Changing a minibinder against a cysteine desulfurase

The target was a cysteine desulfurase from Carnobacteriaceae.

Target sequence: MKSNTQSLPGGTTRYGISDQAVRYTLRDNAFSVTKNGNFQYERHLSKQLMDKRAPRLKISVSKDLTDLTISTVAPNGLKKIDLYKNDQRQDARIFAEQILDDLVANRVLEKVDP

Starting binder: QSELERYLEKYIGDPEEYKRQVERFGRYVERRLRRAERLRRTDPRRYGRDRRRFRPAAFQVKIELKILQ

Computed backbone of the complex, before any changes:
């Protein structure tokens, strides 16, 4: 079954769910399980975990591990933002990329050719 | 709210203390994981509980330390 591939909004690197990922892989890498059994990772993109004024990275994985969504949203809503269009967002972009790189290293995600 | 988030909540706004407390929590998590591994044969239920609790925390601490450097 084909997996969706995703990128950070405005970014060029594409990610997919790793073919080695299983349910405990997601939980071991700080994904929460939702009421519907899906997996969600969310973090404000700041040096401190709970800086609610910073943009948020949101990563969702379906319970059957087939659908991936990656988004970055404004602090005060669900509006998607582009971390690559504004130099003032450079730190948030770097943090999001570091998080995604660690998820790749831990075989949660994998980088995919365009 | 994760265990790390609850632990760090009172240090928000003090960047140097926040970083020290991330490091302190990381050492605590590593001690608990080492203890859990020693119990693997003799107390597998406790091993399983501690692993499920502290492996996600270890990942979260790793991320936070990378972001803070």
């Amino acid at each position: 079954m084909k997996s969706n591939t995703q990128s950070l909004p405005g970014g060029t690197t594409r990610y997919g769910i790793s073919d080695q990922a299983v349910r405990y892989t997601l939980r071991d890498n700080a994904f929460s399980v939702t009421k519907n059994g899906n997996f969600q990772y969310e973090r404000h993109l700041s040096k401190q975990l709970m800086d609610k004024r910073a943009p948020r990275l949101k990563i969702s994985v379906s319970k059957d591990l087939t659908d991936l969504t990656i988004s970055t949203v404004a602090p005060n809503g669900l509006k998607k933002i582009d971390l690559y269009k504004n130099d003032q967002r450079q730190d948030a972009r770097i943090f999001a990329e570091q998080i995604l790189d660690d998820l790749v290293a831990n075989r949660v995600l994998e980088k995919v050719d365009p | 709210q994760s265990e790390l988030e609850r632990y760090l909540e009172k240090y928000i706004g003090d960047p140097e203390e926040y970083k020290r407390q991330v490091e302190r929590f990381g050492r605590y998590v590593e001690r608990r994981l080492r203890r859990a591994e020693r119990l693997r044969r003799t107390d597998p239920r406790r091993y399983g509980r501690d692993r499920r609790r502290f492996r996600p925390a270890a990942f979260q601490v790793k991320i936070e330390l990378k972001i803070l450097q």

All structures and outcomes here were computed, and no affinity was measured.

The first step was F59V+E64F, both in binder helix 3. Phe59 lay against the target's Asn29, Ala30, Asp102 and Leu103, while Glu64 formed a salt bridge with target Arg43 and touched Leu49. Judged against the parent, the starting design, the pair conferred greatly diminished predicted binding. No reliable complex emerged. Valine probably could not fill the ring's space, and phenylalanine offered arginine no counter-charge.

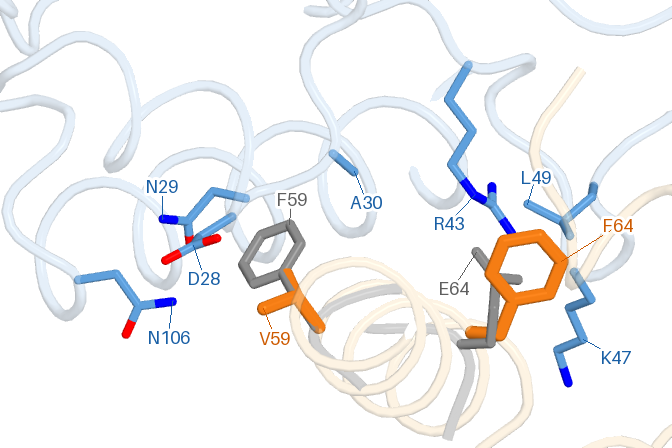
F59V+E64F overlaid on the parent's pose near target Ala30 and Arg43, with old side chains gray, new ones orange and target residues blue. These views use one predicted model apiece and draw its polar contacts as dashes; the description keeps to bonds found in a majority of the models.

Next came I12Q+Y18Q+P56Y+F59T. Ile12 touched target Met50 and Pro56 touched Asp28, while Tyr18, in helix 2, rested on target Gln48 and hydrogen-bonded to the Leu49 backbone. In the model, the variant behaved as a severely compromised binder. Its placement was uncertain, plausibly because the rings of Tyr18 and Phe59 were removed together.

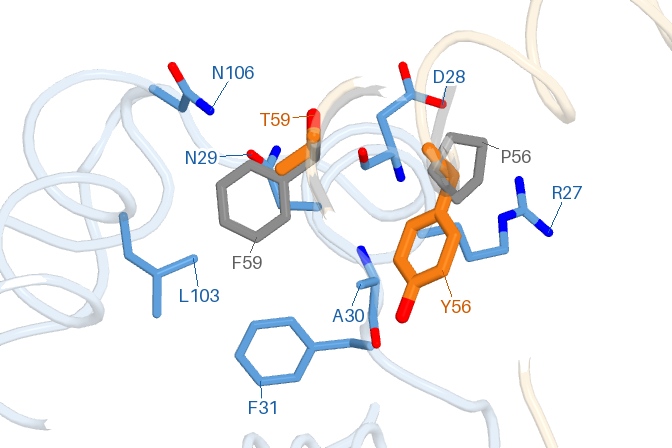
F59T and P56Y overlaid on the parent's pose near target Asp28, Ala30 and Leu103.

P56Q+F59I altered the neighbors that met target Asp28 and the patch around Ala30. The predicted interaction lost much of its strength against the parent. With no dependable structure, I could only suspect that isoleucine, hydrophobic but branched close to the backbone, was the wrong shape to replace a flat ring.

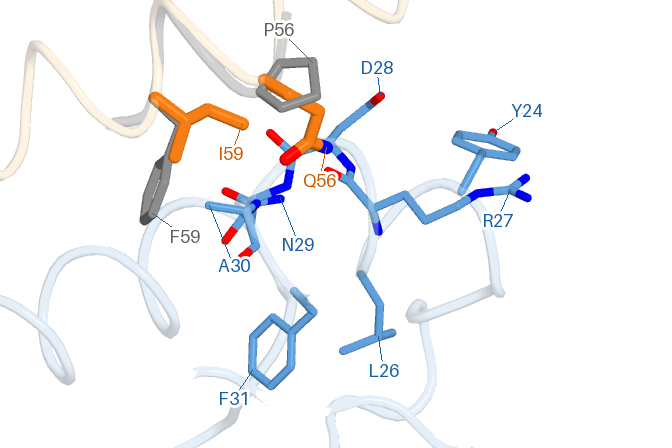
F59I and P56Q overlaid on the parent's pose near target Asp28, Asn29 and Ala30.

In Q1N+E9Q+E64W+L68F, the outgoing Gln1 and Glu9 only grazed target Met50, Glu64 paired with Arg43, and Leu68 leaned on Lys47. Given these changes, the variant was expected to fall far short of the parent. It could not be docked with confidence. Two large rings near the target's Arg43 and Lys47 may have crowded that site, besides costing the salt bridge.

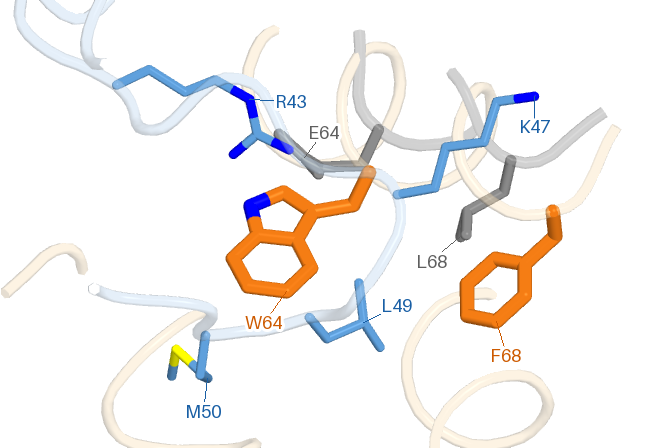
E64W and L68F beside target Arg43, Lys47 and Leu49.

E5D+Y18R addressed the target's loop around Leu49. Glu5, in helix 1, lay against target Leu49 and Met50, and Tyr18 bonded to that loop's backbone. Relative to the parent, the pair sharply diminished predicted binding. The complex was poorly defined. Aspartate has less reach than glutamate, and flexible arginine may have been a poor substitute for a rigid ring carrying a hydroxyl.

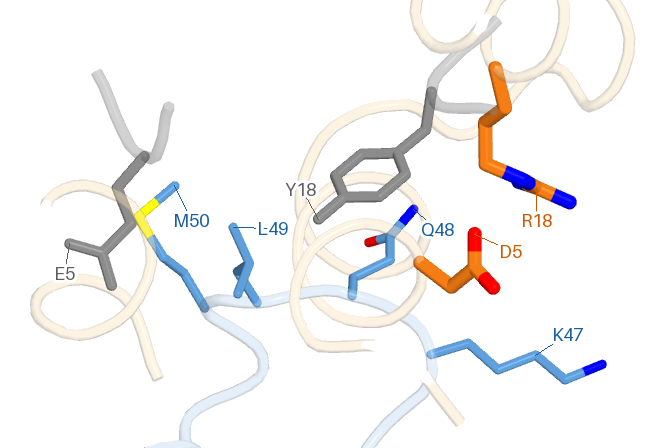
Y18R+E5D overlaid on the parent's pose near target Gln48, Leu49 and Met50.

E5V+F59Y replaced the same glutamate, over target Leu49 and Met50, and added a hydroxyl to the ring lying against Ala30 and Leu103. The variant was modelled as a badly compromised binder. No trustworthy arrangement was found. The hydroxyl may have lacked room or a partner, although the valine could equally have been responsible.

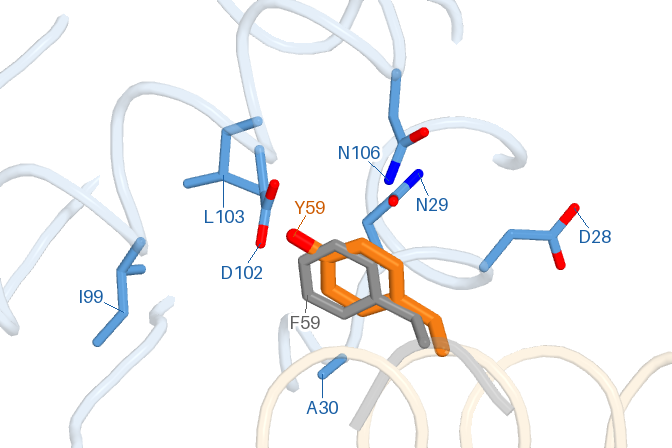
F59Y among target Asn29, Ala30, Asp102 and Leu103.

The following step was I12E+R52Q. Ile12 touched target Met50, whereas Arg52, in helix 3, had no consistent partner. The computed interaction gained strength over the parent, and this variant took its place. Glu12 kept the Met50 contact and made a backbone hydrogen bond to target Gln48, Tyr18 now reached Met50 too, and Gln52 brushed target Arg27. A better-seated loop was one plausible reason; removing a positive charge near Arg27 was another.

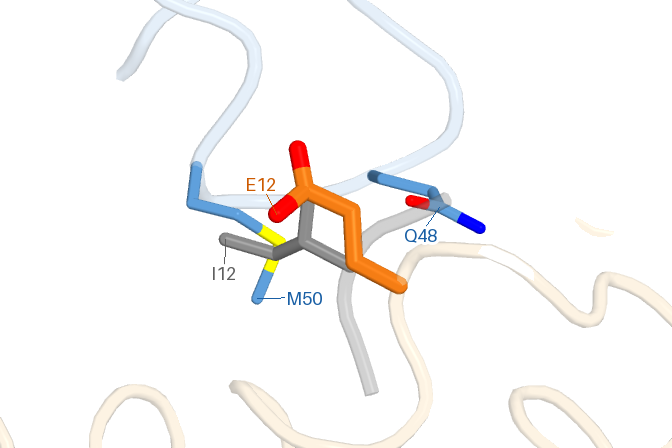
I12E beside target Gln48 and Met50.

E9A+K62L+I63V+K66L was built on that new parent. Glu9 skimmed target Met50, Lys62 and Lys66 lay against Asp102, the latter in a salt bridge, and Ile63 met Ile99 and Asp102. The variant was expected to bind far more weakly than the parent. Its position was unresolved. Leucines probably left the target's aspartate uncompensated, while valine trimmed the hydrophobic contact next door.

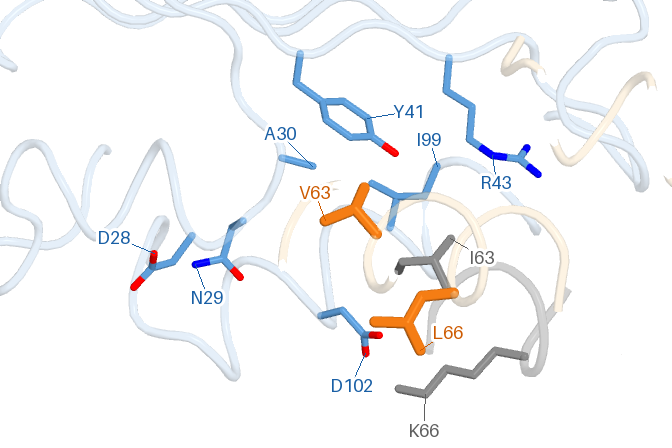
I63V and K66L overlaid on the parent's pose near target Ile99 and Asp102.

R55H+P56I changed two residues resting on target Asp28, with which Arg55 also formed a salt bridge. Against the parent, they conferred much poorer predicted binding. The model gave no credible complex. Histidine, shorter and mostly neutral, was unlikely to preserve the ion pair, and isoleucine may have been too bulky beside it.

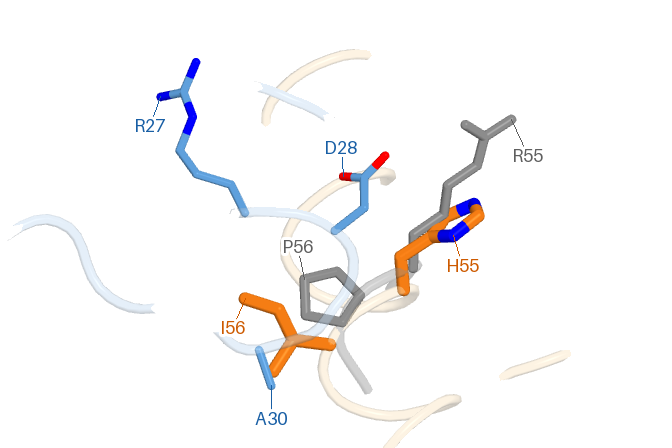
P56I+R55H beside target Arg27, Asp28 and Ala30.

P15N+Q52D involved two marginal contacts, Pro15 of helix 2 with target Gln48 and Gln52 with target Arg27. The variant behaved in the model as a weaker binder than the parent. Asn15 touched target Lys47 and hydrogen-bonded to Gln48, and binder Gly13 gained a backbone bond to Gln48. However, Glu12 lost its hold on the loop, Tyr18 left Met50, and Asp52 found no steady partner. The new bonds apparently did not repay those they displaced.

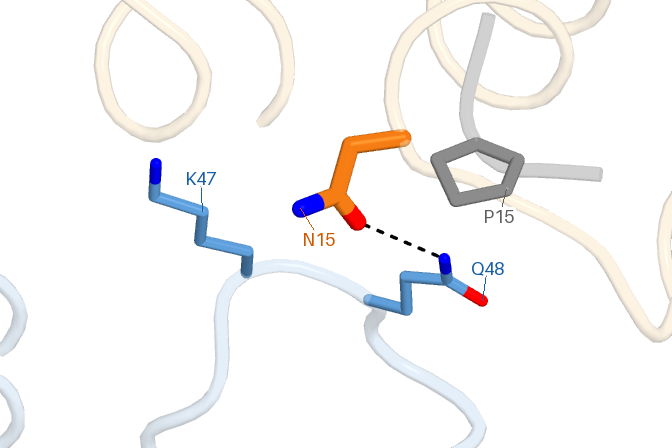
P15N beside target Lys47 and Gln48.

Then came E12Y+R55E+F59L+I67V. Glu12 held target Gln48 and Met50, Arg55 paired with Asp28, Phe59 covered Ala30 and Leu103, and Ile67 met Lys47 and Phe95. The predicted interaction lost a great deal of strength. No convincing binding mode remained. Glutamate facing the target's Asp28 presumably turned attraction into repulsion, while two hydrophobic side chains shrank.

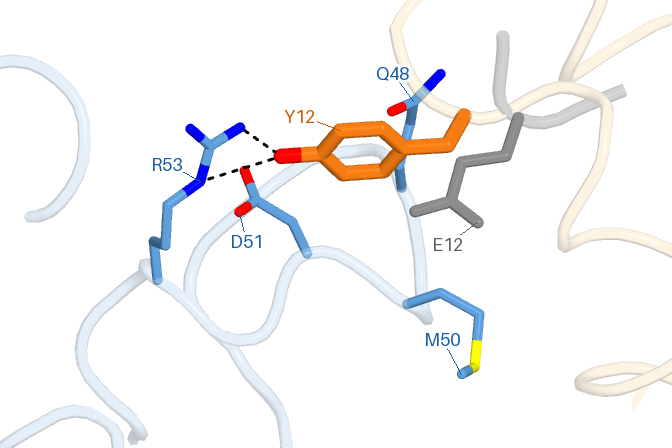
E12Y near target Gln48 and Met50.

In A57L+E64Q, Ala57 had no regular target contact, and Glu64 was the partner of target Arg43 that also touched Leu49. Given this pair, the variant was expected to surpass the parent, and it was carried forward. Gln64 hydrogen-bonded to both Arg43 and the target's Lys47 backbone, still touching Leu49. An amide can donate as well as accept, which may have outweighed the lost charge. Leu57 stayed off the target, though an indirect effect was possible. Binder Pro56 shifted from Asp28 to Ala30, Glu12 settled against Gln48, and both Glu12 and Tyr18 let go of Met50.

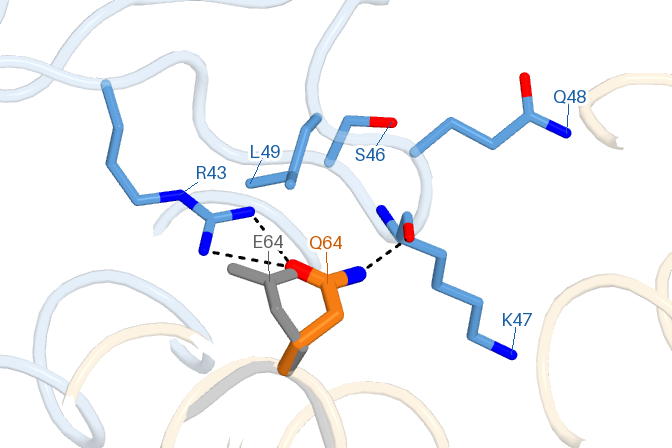
E64Q beside target Arg43, Lys47 and Leu49.

V22T+P56A+Q60E+K62S followed. Val22 made no lasting target contact, Pro56 rested on target Ala30, Gln60 grazed it, and Lys62 now only skirted Asp102 and Asn106. Compared with the parent, the set conferred improved predicted binding and became the new parent. Glu60 lay against Ala30 and Glu12 regained Met50. Ala56 lightly touched target Arg27, Asp28 and Ala30, Ser62 skimmed Asp102, and Thr22 stayed clear. Replacing a proline may have relaxed helix 3, but these modest contacts did not single out a cause.

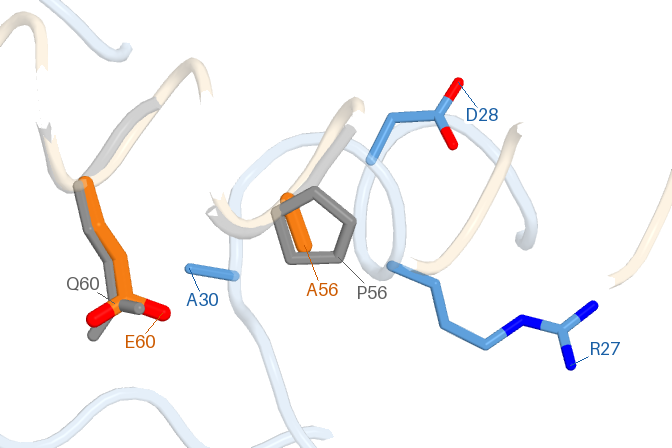
P56A and Q60E near target Arg27, Asp28 and Ala30.

In L8F+E12V+Q64Y+K66S, Leu8 was just within reach of target Leu49, Glu12 held Gln48 and Met50, Gln64 bonded to Arg43 and Lys47, and Lys66 lay along Gln98 and paired with Asp102. The variant was computed to be a much poorer binder than the parent. It could not be placed reliably. Serine was too short and uncharged for the salt bridge, and tyrosine, like the earlier rings at 64, probably suited that polar site poorly.

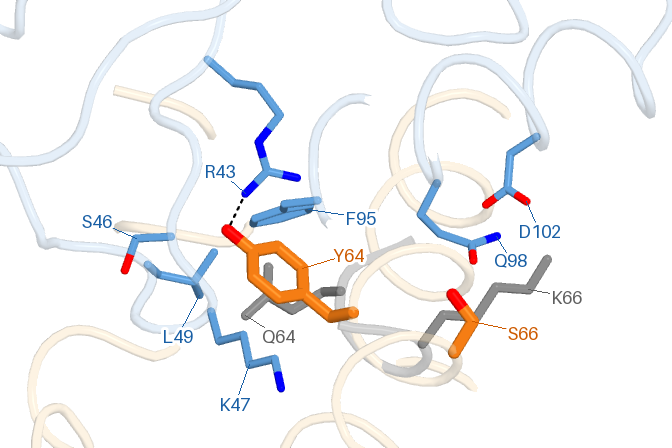
Q64Y and K66S near target Arg43, Lys47 and Asp102.

E5Q+Y18I returned to Glu5, on target Leu49 and Met50, and Tyr18, on Gln48 and the Leu49 backbone. The modelled interaction was far weaker than the parent's. Gln5 kept its predecessor's contacts, but Ile18 lost touch with the target and Glu12 came away from the loop altogether, although Phe59 picked up target Tyr41. This pointed to the tyrosine as the likelier loss, its ring and hydroxyl perhaps steadying the loop for Glu12.

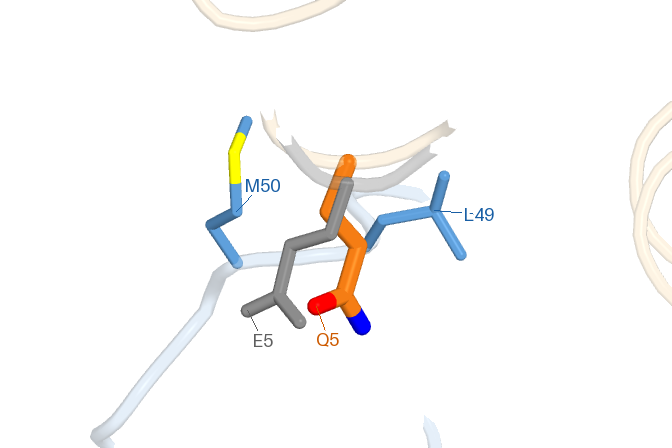
E5Q beside target Leu49 and Met50.

Y18K+R51K+R55Y+A56Q replaced that tyrosine at the target loop, both arginines paired with target Asp28, and the alanine lightly touching it. The variant was expected to fall well below the parent in binding. Its docking was indeterminate. Lysine kept the charge at 51, but tyrosine removed it at 55, so both the loop and Asp28 were probably held less well.

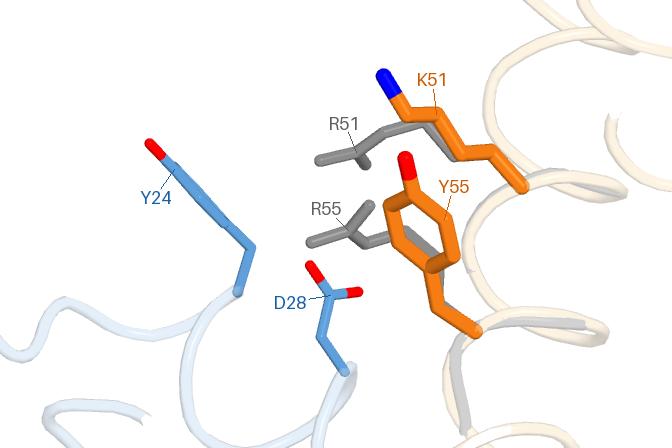
R55Y and R51K overlaid on the parent's pose near target Tyr24 and Asp28.

In E5D+Q52E+R55I+I63Q, Glu5 touched target Leu49 and Met50, Gln52 now rested on Arg27, Arg55 paired with Asp28, and Ile63 met Ile99 and Asp102. Judged against the parent, these changes greatly reduced predicted binding. No well-defined complex resulted. Losing the ion pair and setting a polar amide against the target's Ile99 were both plausible causes.

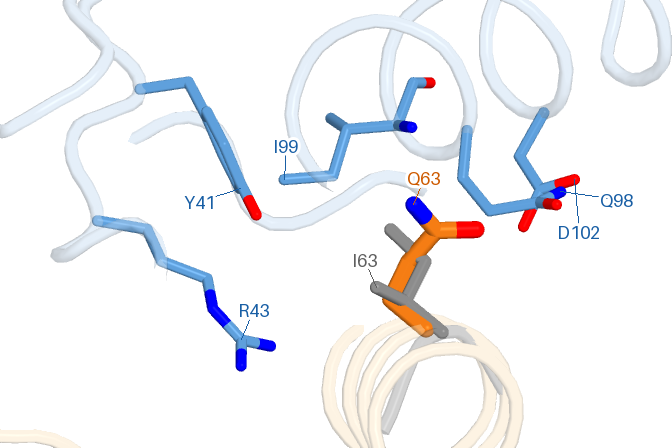
I63Q overlaid on the parent's pose near target Ile99 and Asp102.

The best design overall therefore carried I12E+R52Q, A57L+E64Q and V22T+P56A+Q60E+K62S. It had a confidently modelled interface and was predicted to bind far better than the start.

Final binder: QSELERYLEKYEGDPEEYKRQTERFGRYVERRLRRAERLRRTDPRRYGRDRQRFRALAFEVSIQLKILQ

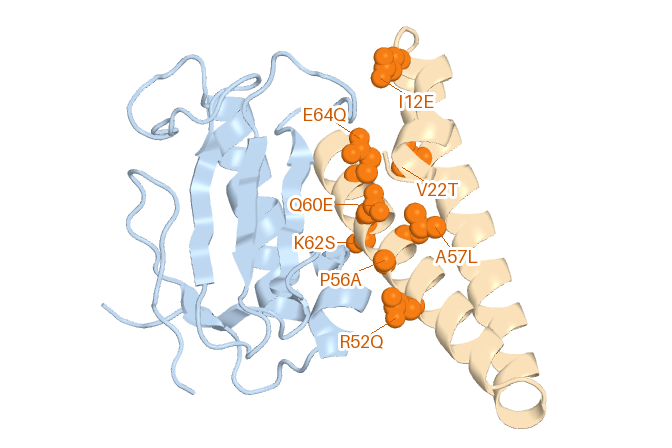
The whole final complex, with the target pale blue, the binder pale orange and side chains that differ from the start as orange spheres.

No change was tested alone, so the preferences are inferences. Along binder helix 3, the predictions favored phenylalanine at 59 against the target's Asn29, Ala30, Asp102 and Leu103, isoleucines at 63 and 67 against Ile99 and Phe95, and leucine at 68 against Lys47. They favored long positive side chains at the target's aspartates: Arg51 and Arg55 for Asp28, and Lys66 for Asp102. At 64 they favored glutamine, linking target Arg43 to the Lys47 backbone.

At the target loop from Gln48 to Met50, the predictions favored binder Tyr18 and Glu12 for their hydrogen bonds, with Leu4 and Glu5 covering Leu49. Gains came with changes at the margins and a conservative swap at 64. The things to avoid, on these predictions, were replacing Phe59 or Tyr18, removing the positive charge at 55 or 66, shrinking Ile63 or making it polar, and putting a large side chain at 56 or an aromatic ring at 64.